# Designing a minibinder for a Shewanella AAA family ATPase

The target, an AAA family ATPase from Shewanella or possibly one domain of it: MLNRFSGNSLFILDEPEASLSPTRQMTFMATINQLIQKNSQFIIATHSPILLSYPNSTIYRVSEDGFNLINYEETDAYQITQAFLKNPNRMFRELFK

The starting binder, 63 residues long: DIYLINIKKGSFKPTKEQVIENVKEVFKSVTDKEMIKKFVEVLKKLIKDPEVIKAIIKLAKEK

Backbone model:
Amino acid sequence: MLNRFSGNSLFILDEPEASLSPTRQMTFMATINQLIQKNSQFIIATHSPILLSYPNSTIYRVSEDGFNLINYEETDAYQITQAFLKNPNRMFRELFK
Amino acid sequence: DIYLINIKKGSFKPTKEQVIENVKEVFKSVTDKEMIKKFVEVLKKLIKDPEVIKAIIKLAKEK
């Protein structure tokens, strides 16, 4: 029985959240945590502010100029989401000029 | 811009076979050559084994 979910596994994933609701993304993060406790590693390409918030993760921003280590709060995903949730009308004023 | 996150606990170190199998799987679904280049750049930084890096680059060129 070869099952990657038994632990000791590597997962390299491209935007696994693309078809997931926010609730299902939370469930996915719980699965990540269970596997991390079982000697596993995840490398995930994502734009999701939910997935990017995973605690103690290392985040790389990859651009035309190379790649840089950044903090969650510096990501566009966080900045734009936080700004909309805090004051959507201000964001619409800038967006609809 | 794209973000890649690396999540692990402790000293987990994937085998060469695990890296190659995962790279094959993700490259099956990724058709954007720029995204493939970005994956390769991040993987080169995270995986220091020259033999594994050569295999990753070969898989990327076959796309």

The site is built around the target's strands. The binder's first strand makes backbone hydrogen bonds to target F42, I44 and T46 on one side, and T58, Y60 and V62 on the other. Its first helix lies along target L10 to D14, and its second reaches target I43, Y60 and F67. All structures and binding outcomes here are computer predictions, not measurements.

## 1. Y3I

Q: What's Y3I likely to do to binding?

A: Likely diminish it. On the binder's strand, Y3 touches target L52, I59, R61, I70 and T75 and hydrogen-bonds to the D76 backbone. Isoleucine keeps the strand pairing and meets target H47, but loses I59, I70, T75 and D76. Neighbouring binder I2 also loses packing, which may add to the cost. The starting design remains the running best.

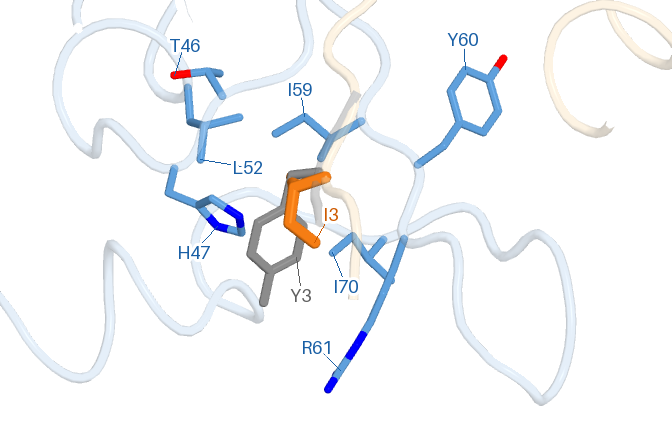
Y3I, with the old side chain gray, the new one orange, and target residues including L52, R61 and I70 blue. Throughout, dashed lines are the polar contacts of just the one model drawn; the description keeps to bonds found in a majority of the models.

## 2. L4V+I7K

Q: Should L4V+I7K go into the affinity-maturation round?

A: No; it is predicted to undermine binding severely. Binder L4 rests on target A45, and binder I7 sits among target I32, I36 and Y54. The mutant cannot be placed reliably. Burying lysine's charge in that hydrophobic pocket is a plausible cause, though this pair alone cannot separate the mutations.

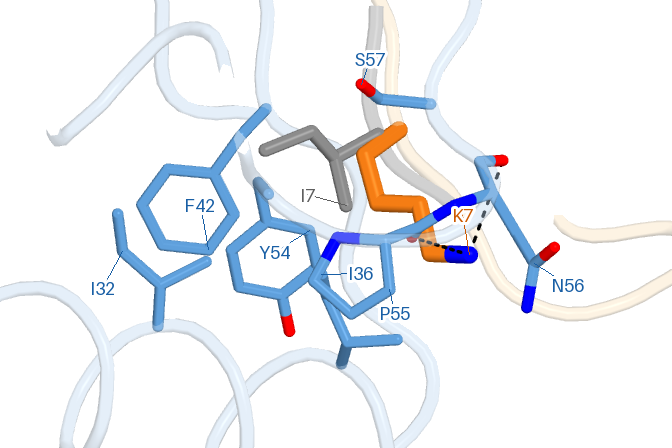
I7K beside target I32, I36 and Y54.

## 3. I7L

Q: Tell me whether the I7L mutant gains or loses affinity for the target.

A: It loses a great deal of predicted affinity. Leucine keeps the backbone bond to target F42 and still touches I36 and Y54, but exchanges I32 for packing against F42 and S57. Hydrophobicity alone seems insufficient: isoleucine's β-branched shape may suit both strand and pocket better.

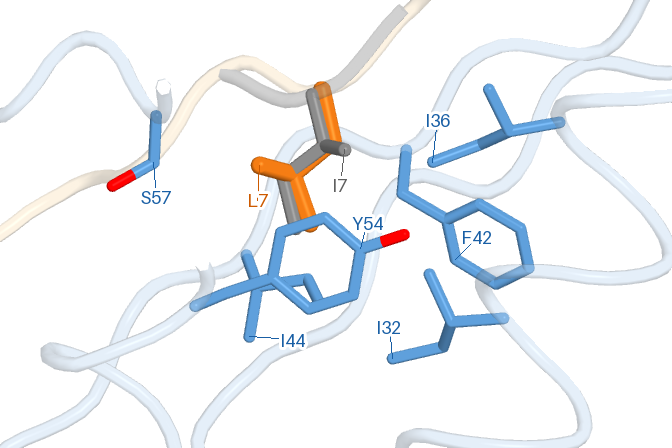
I7L among target I32, I36, F42, Y54 and S57.

## 4. N22D

Q: What's N22D likely to do to binding?

A: Likely diminish it sharply. From the binder's first helix, N22 hydrogen-bonds to target R4 and the backbone of L10 and I12. With aspartate, no dependable binding arrangement emerges. Asparagine's amide can donate hydrogen bonds to backbone carbonyls and a carboxylate cannot, which probably outweighs any attraction to the arginine.

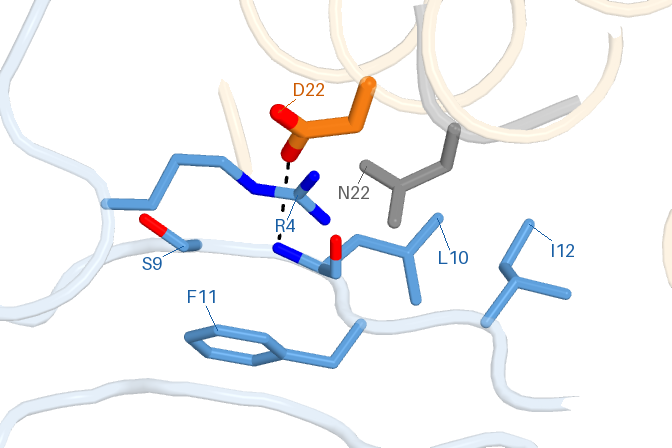
N22D near target R4, L10 and I12.

## 5. I2L+L46Y

Q: Should I2L+L46Y go forward to affinity maturation?

A: No; modelled binding is far weaker. Binder I2 touches target A45, H47 and V62, while L46, on the binder's second helix, meets target I43 and Y60. The mutant's placement is uncertain. Tyrosine may crowd its site, or leucine may suit the strand less well.

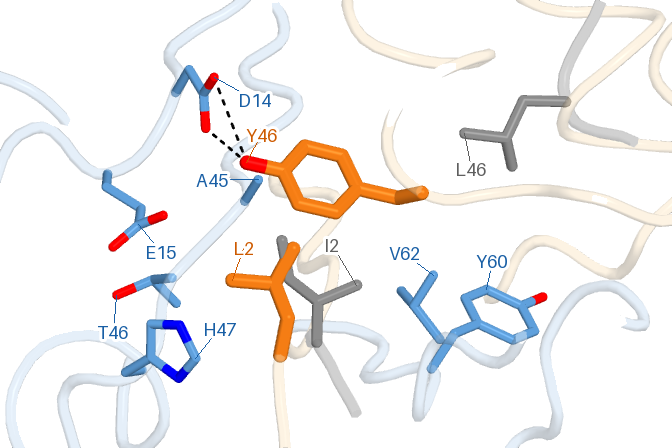
I2L+L46Y with target A45, H47, Y60 and V62.

## 6. I5A+F12M

Q: Does I5A+F12M gain or lose affinity?

A: It is predicted to lose heavily. Binder I5 nestles against target I44, L52 and I59, and the binder's loop residue F12 covers target N8, S9 and N39 to Q41. No convincing complex forms in the model. Alanine removes hydrophobic bulk and methionine removes a flat ring, and either loss could matter.

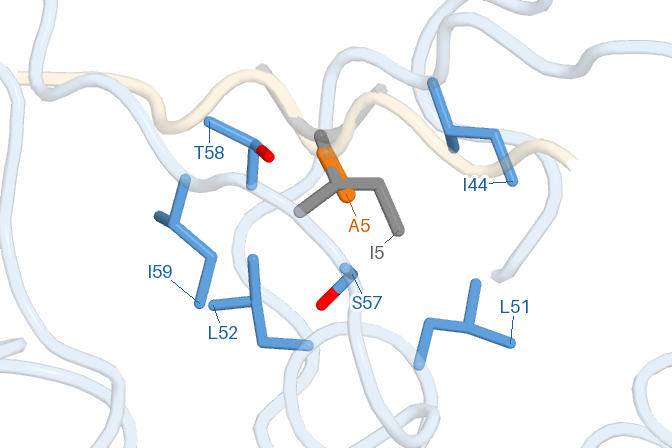
I5A facing target I44, L52 and I59.

## 7. I7L+V19M

Q: What's I7L+V19M likely to do to binding?

A: Likely weaken it greatly. V19, on the binder's first helix, touches target L10, and binder I7 fills the pocket at target I32, I36 and Y54. The new contacts are too uncertain to read. I7L was already very costly alone, so we learn only that methionine does not rescue it.

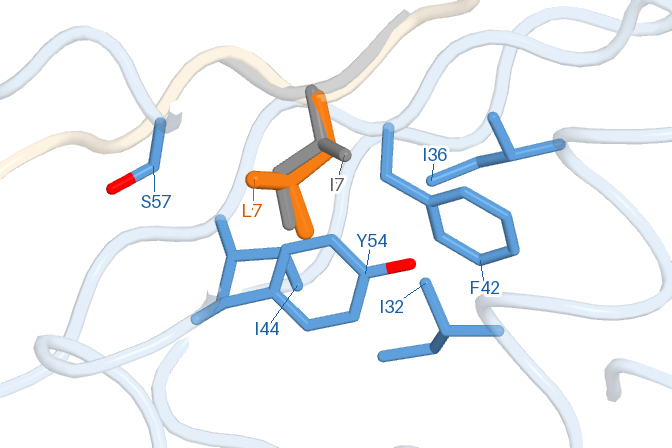
I7L next to target I32, I36 and Y54.

## 8. L4V

Q: Should L4V go into the affinity-maturation round?

A: Yes; it is predicted to boost binding. Like leucine, valine touches target A45 and pairs with the Y60 backbone. Binder I2 and F39 actually shed some packing, so the contacts don't explain the gain. Perhaps a small, strand-favoring residue fits more easily. L4V joins the running best, and suspicion in mutant 2 shifts toward I7K.

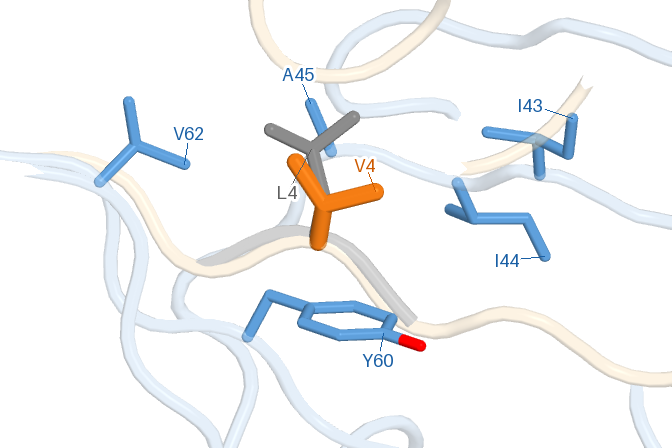
L4V alongside target A45 and Y60.

## 9. D1M+Y3I

Q: Tell me whether D1M+Y3I gains or loses affinity.

A: It gains predicted affinity and becomes the running best. At the binder's tip, methionine replaces a salt bridge to target R61 with packing, and still touches S63. Binder I3 keeps target T46, L52 and R61 but gives up I70, T75 and D76, while binder I5 picks up target S57. Y3I hurt in the starting design, so either its effect depends on its neighbours or D1M more than pays for it.

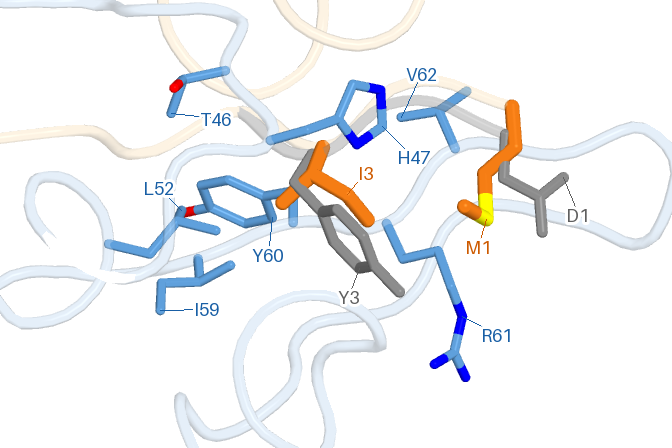
D1M+Y3I near target T46, L52 and R61.

## 10. P14L

Q: What's P14L likely to do to binding?

A: Likely reduce it. The binder's loop proline leans on target L10, whereas leucine turns to N8 and S9. Binder F12 loses those same two partners, and binder Q18 loses its hydrogen bond to target N8. New contacts appear elsewhere but apparently don't compensate. Proline's rigidity may hold this loop in shape.

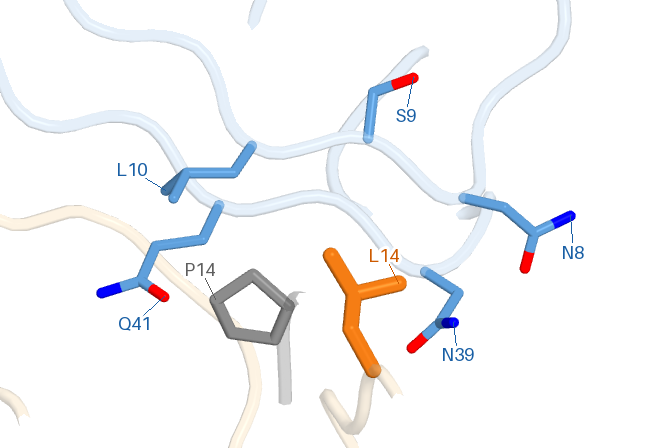
P14L beside target N8, S9 and L10.

## 11. E34I+L43Y

Q: Does E34I+L43Y belong in the affinity-maturation round?

A: No; computed binding falls steeply. Both sit on the binder's second helix. E34I removes a negative charge near target E64, leaving no lasting contact. Binder L43 only grazes target I12 and I43, while tyrosine settles against I12. These contacts don't account for the loss, though the large ring might strain the binder's own packing.

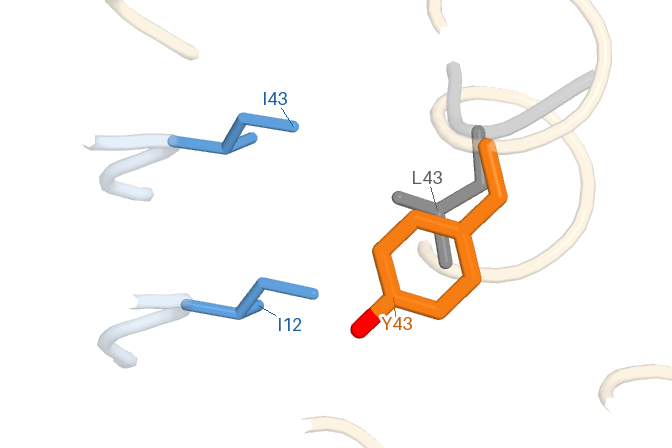
L43Y with target I12 and I43.

## 12. F12L

Q: Does the F12L mutant gain or lose affinity?

A: It is expected to lose a lot. Phenylalanine spans target N8, S9, N39, S40 and Q41, and with leucine the binder finds no trustworthy position. A broad, flat ring probably covers this polar surface in a way that a branched aliphatic chain cannot.

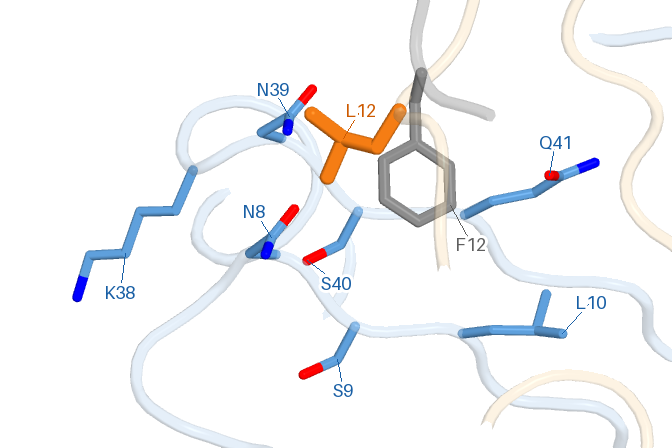
F12L, laid onto the earlier design's pose, near target N8, S9, N39 and Q41.

## 13. F12W+K45E

Q: What's F12W+K45E likely to do to binding?

A: Likely little or nothing, so the running best stands. Tryptophan keeps phenylalanine's partners and adds a hydrogen bond to target N8. On the binder's second helix, glutamate touches target F67 as lysine did. Binder Q18 and N22 lose some packing. This fits an aromatic preference at position 12, although the two mutations could offset each other.

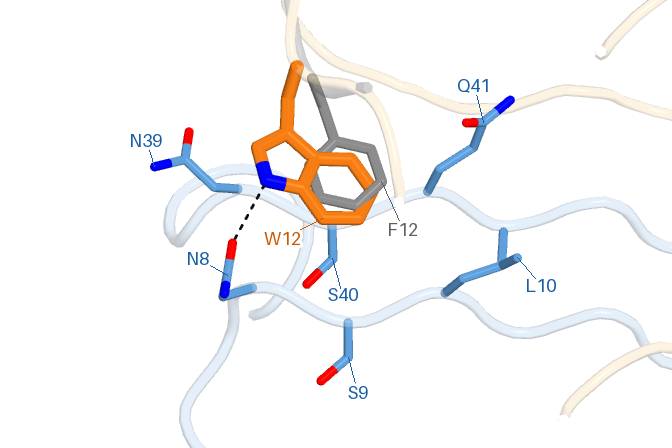
F12W against target N8, S9, N39 and Q41.

## 14. V4I+V26N

Q: Should V4I+V26N advance to affinity maturation?

A: No; it is predicted to damage binding badly. Isoleucine retains valine's contacts with target A45 and Y60. On the binder's first helix, position 26 moves from target D14 to I12, and binder V30 loses D14 too. Extra bulk in the strand or a partly buried polar amide could be responsible.

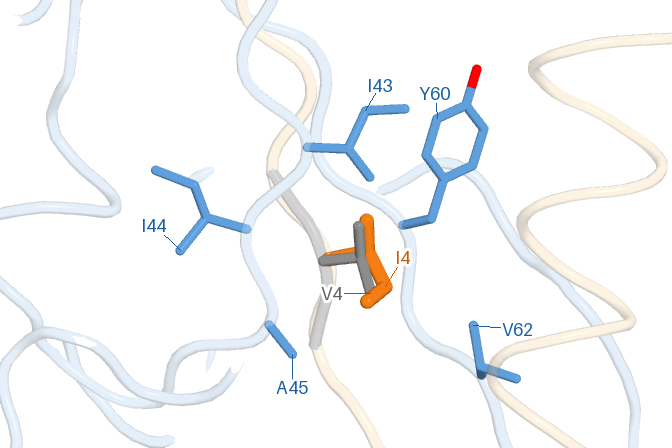
V4I near target A45, Y60 and V62.

## 15. M1Y

Q: Tell me whether M1Y gains or loses affinity.

A: It loses predicted affinity. Tyrosine keeps methionine's contacts with target R61 and S63, adds H47 and hydrogen-bonds to D76. Nothing there explains the decline, a reminder that added contacts need not improve a design.

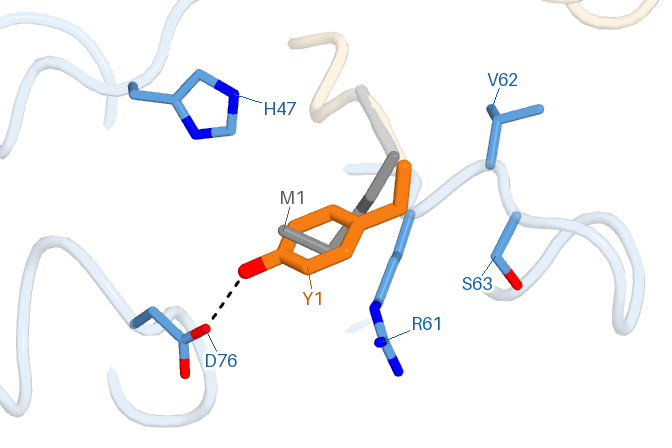
M1Y among target H47, R61, S63 and D76.

## 16. I7K

Q: What's I7K alone likely to do to binding?

A: Likely diminish it drastically. Without isoleucine against target I32, I36 and Y54, the binder again has no reliable placement. Burying a charge is probably costly, but since leucine also fares badly here, shape seems to matter as well.

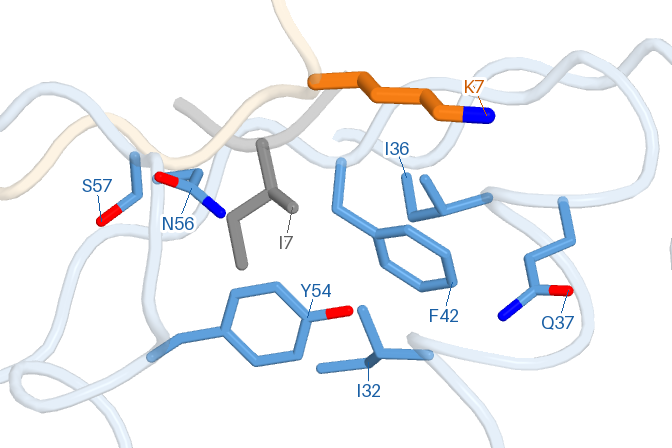
I7K, overlaid on the earlier design's pose, with target I32, I36 and Y54.

## 17. L46I

Q: Should L46I go into the affinity-maturation round?

A: Yes; modelled binding improves, and the mutation is kept. Isoleucine meets target I43 and Y60 as leucine did, but contacts shift along the second helix. Binder F39 trades target D14 for I12, binder V42 trades target F67 for Y60, and binder L43 now rests on target I43. The helix may sit more snugly on this hydrophobic surface.

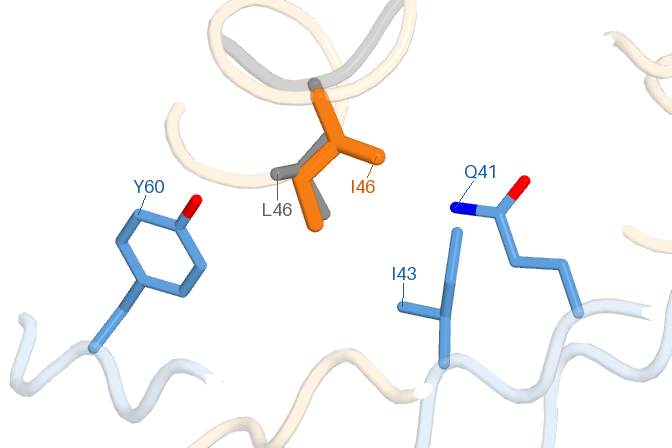
L46I beside target I43 and Y60.

## The final design and what the target wants

The overall best carries D1M+Y3I+L4V+L46I and is predicted to bind far better than the start, with a confidently modelled interface.

Its sequence: MIIVINIKKGSFKPTKEQVIENVKEVFKSVTDKEMIKKFVEVLKKIIKDPEVIKAIIKLAKEK

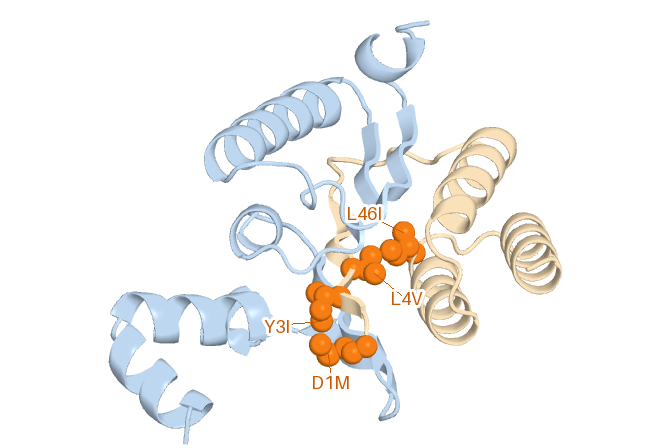
The whole final complex, with the target pale blue, the binder pale orange and side chains that differ from the start as orange spheres.

The predictions favor a binder strand paired with the target along both edges and rich in β-branched side chains. Keep isoleucine at binder position 7, avoiding lysine and even leucine, and prefer valine at 4. Methionine at 1 with isoleucine at 3 is favored as a pair, unlike Y3I alone or tyrosine at 1. Binder I2 and I5 also pair with the target, though neither was changed alone.

In the binder's loop, the predictions favor an aromatic ring at 12 and proline at 14, with leucine disfavored at both. The first helix wants asparagine's amide at 22, facing the target backbone, rather than aspartate's charge. The second wants isoleucine at 46, against target I43 and Y60. More tentatively, since the evidence comes from paired mutations, avoid alanine at binder position 5, asparagine at 26 and bulky tyrosine at 43 or 46.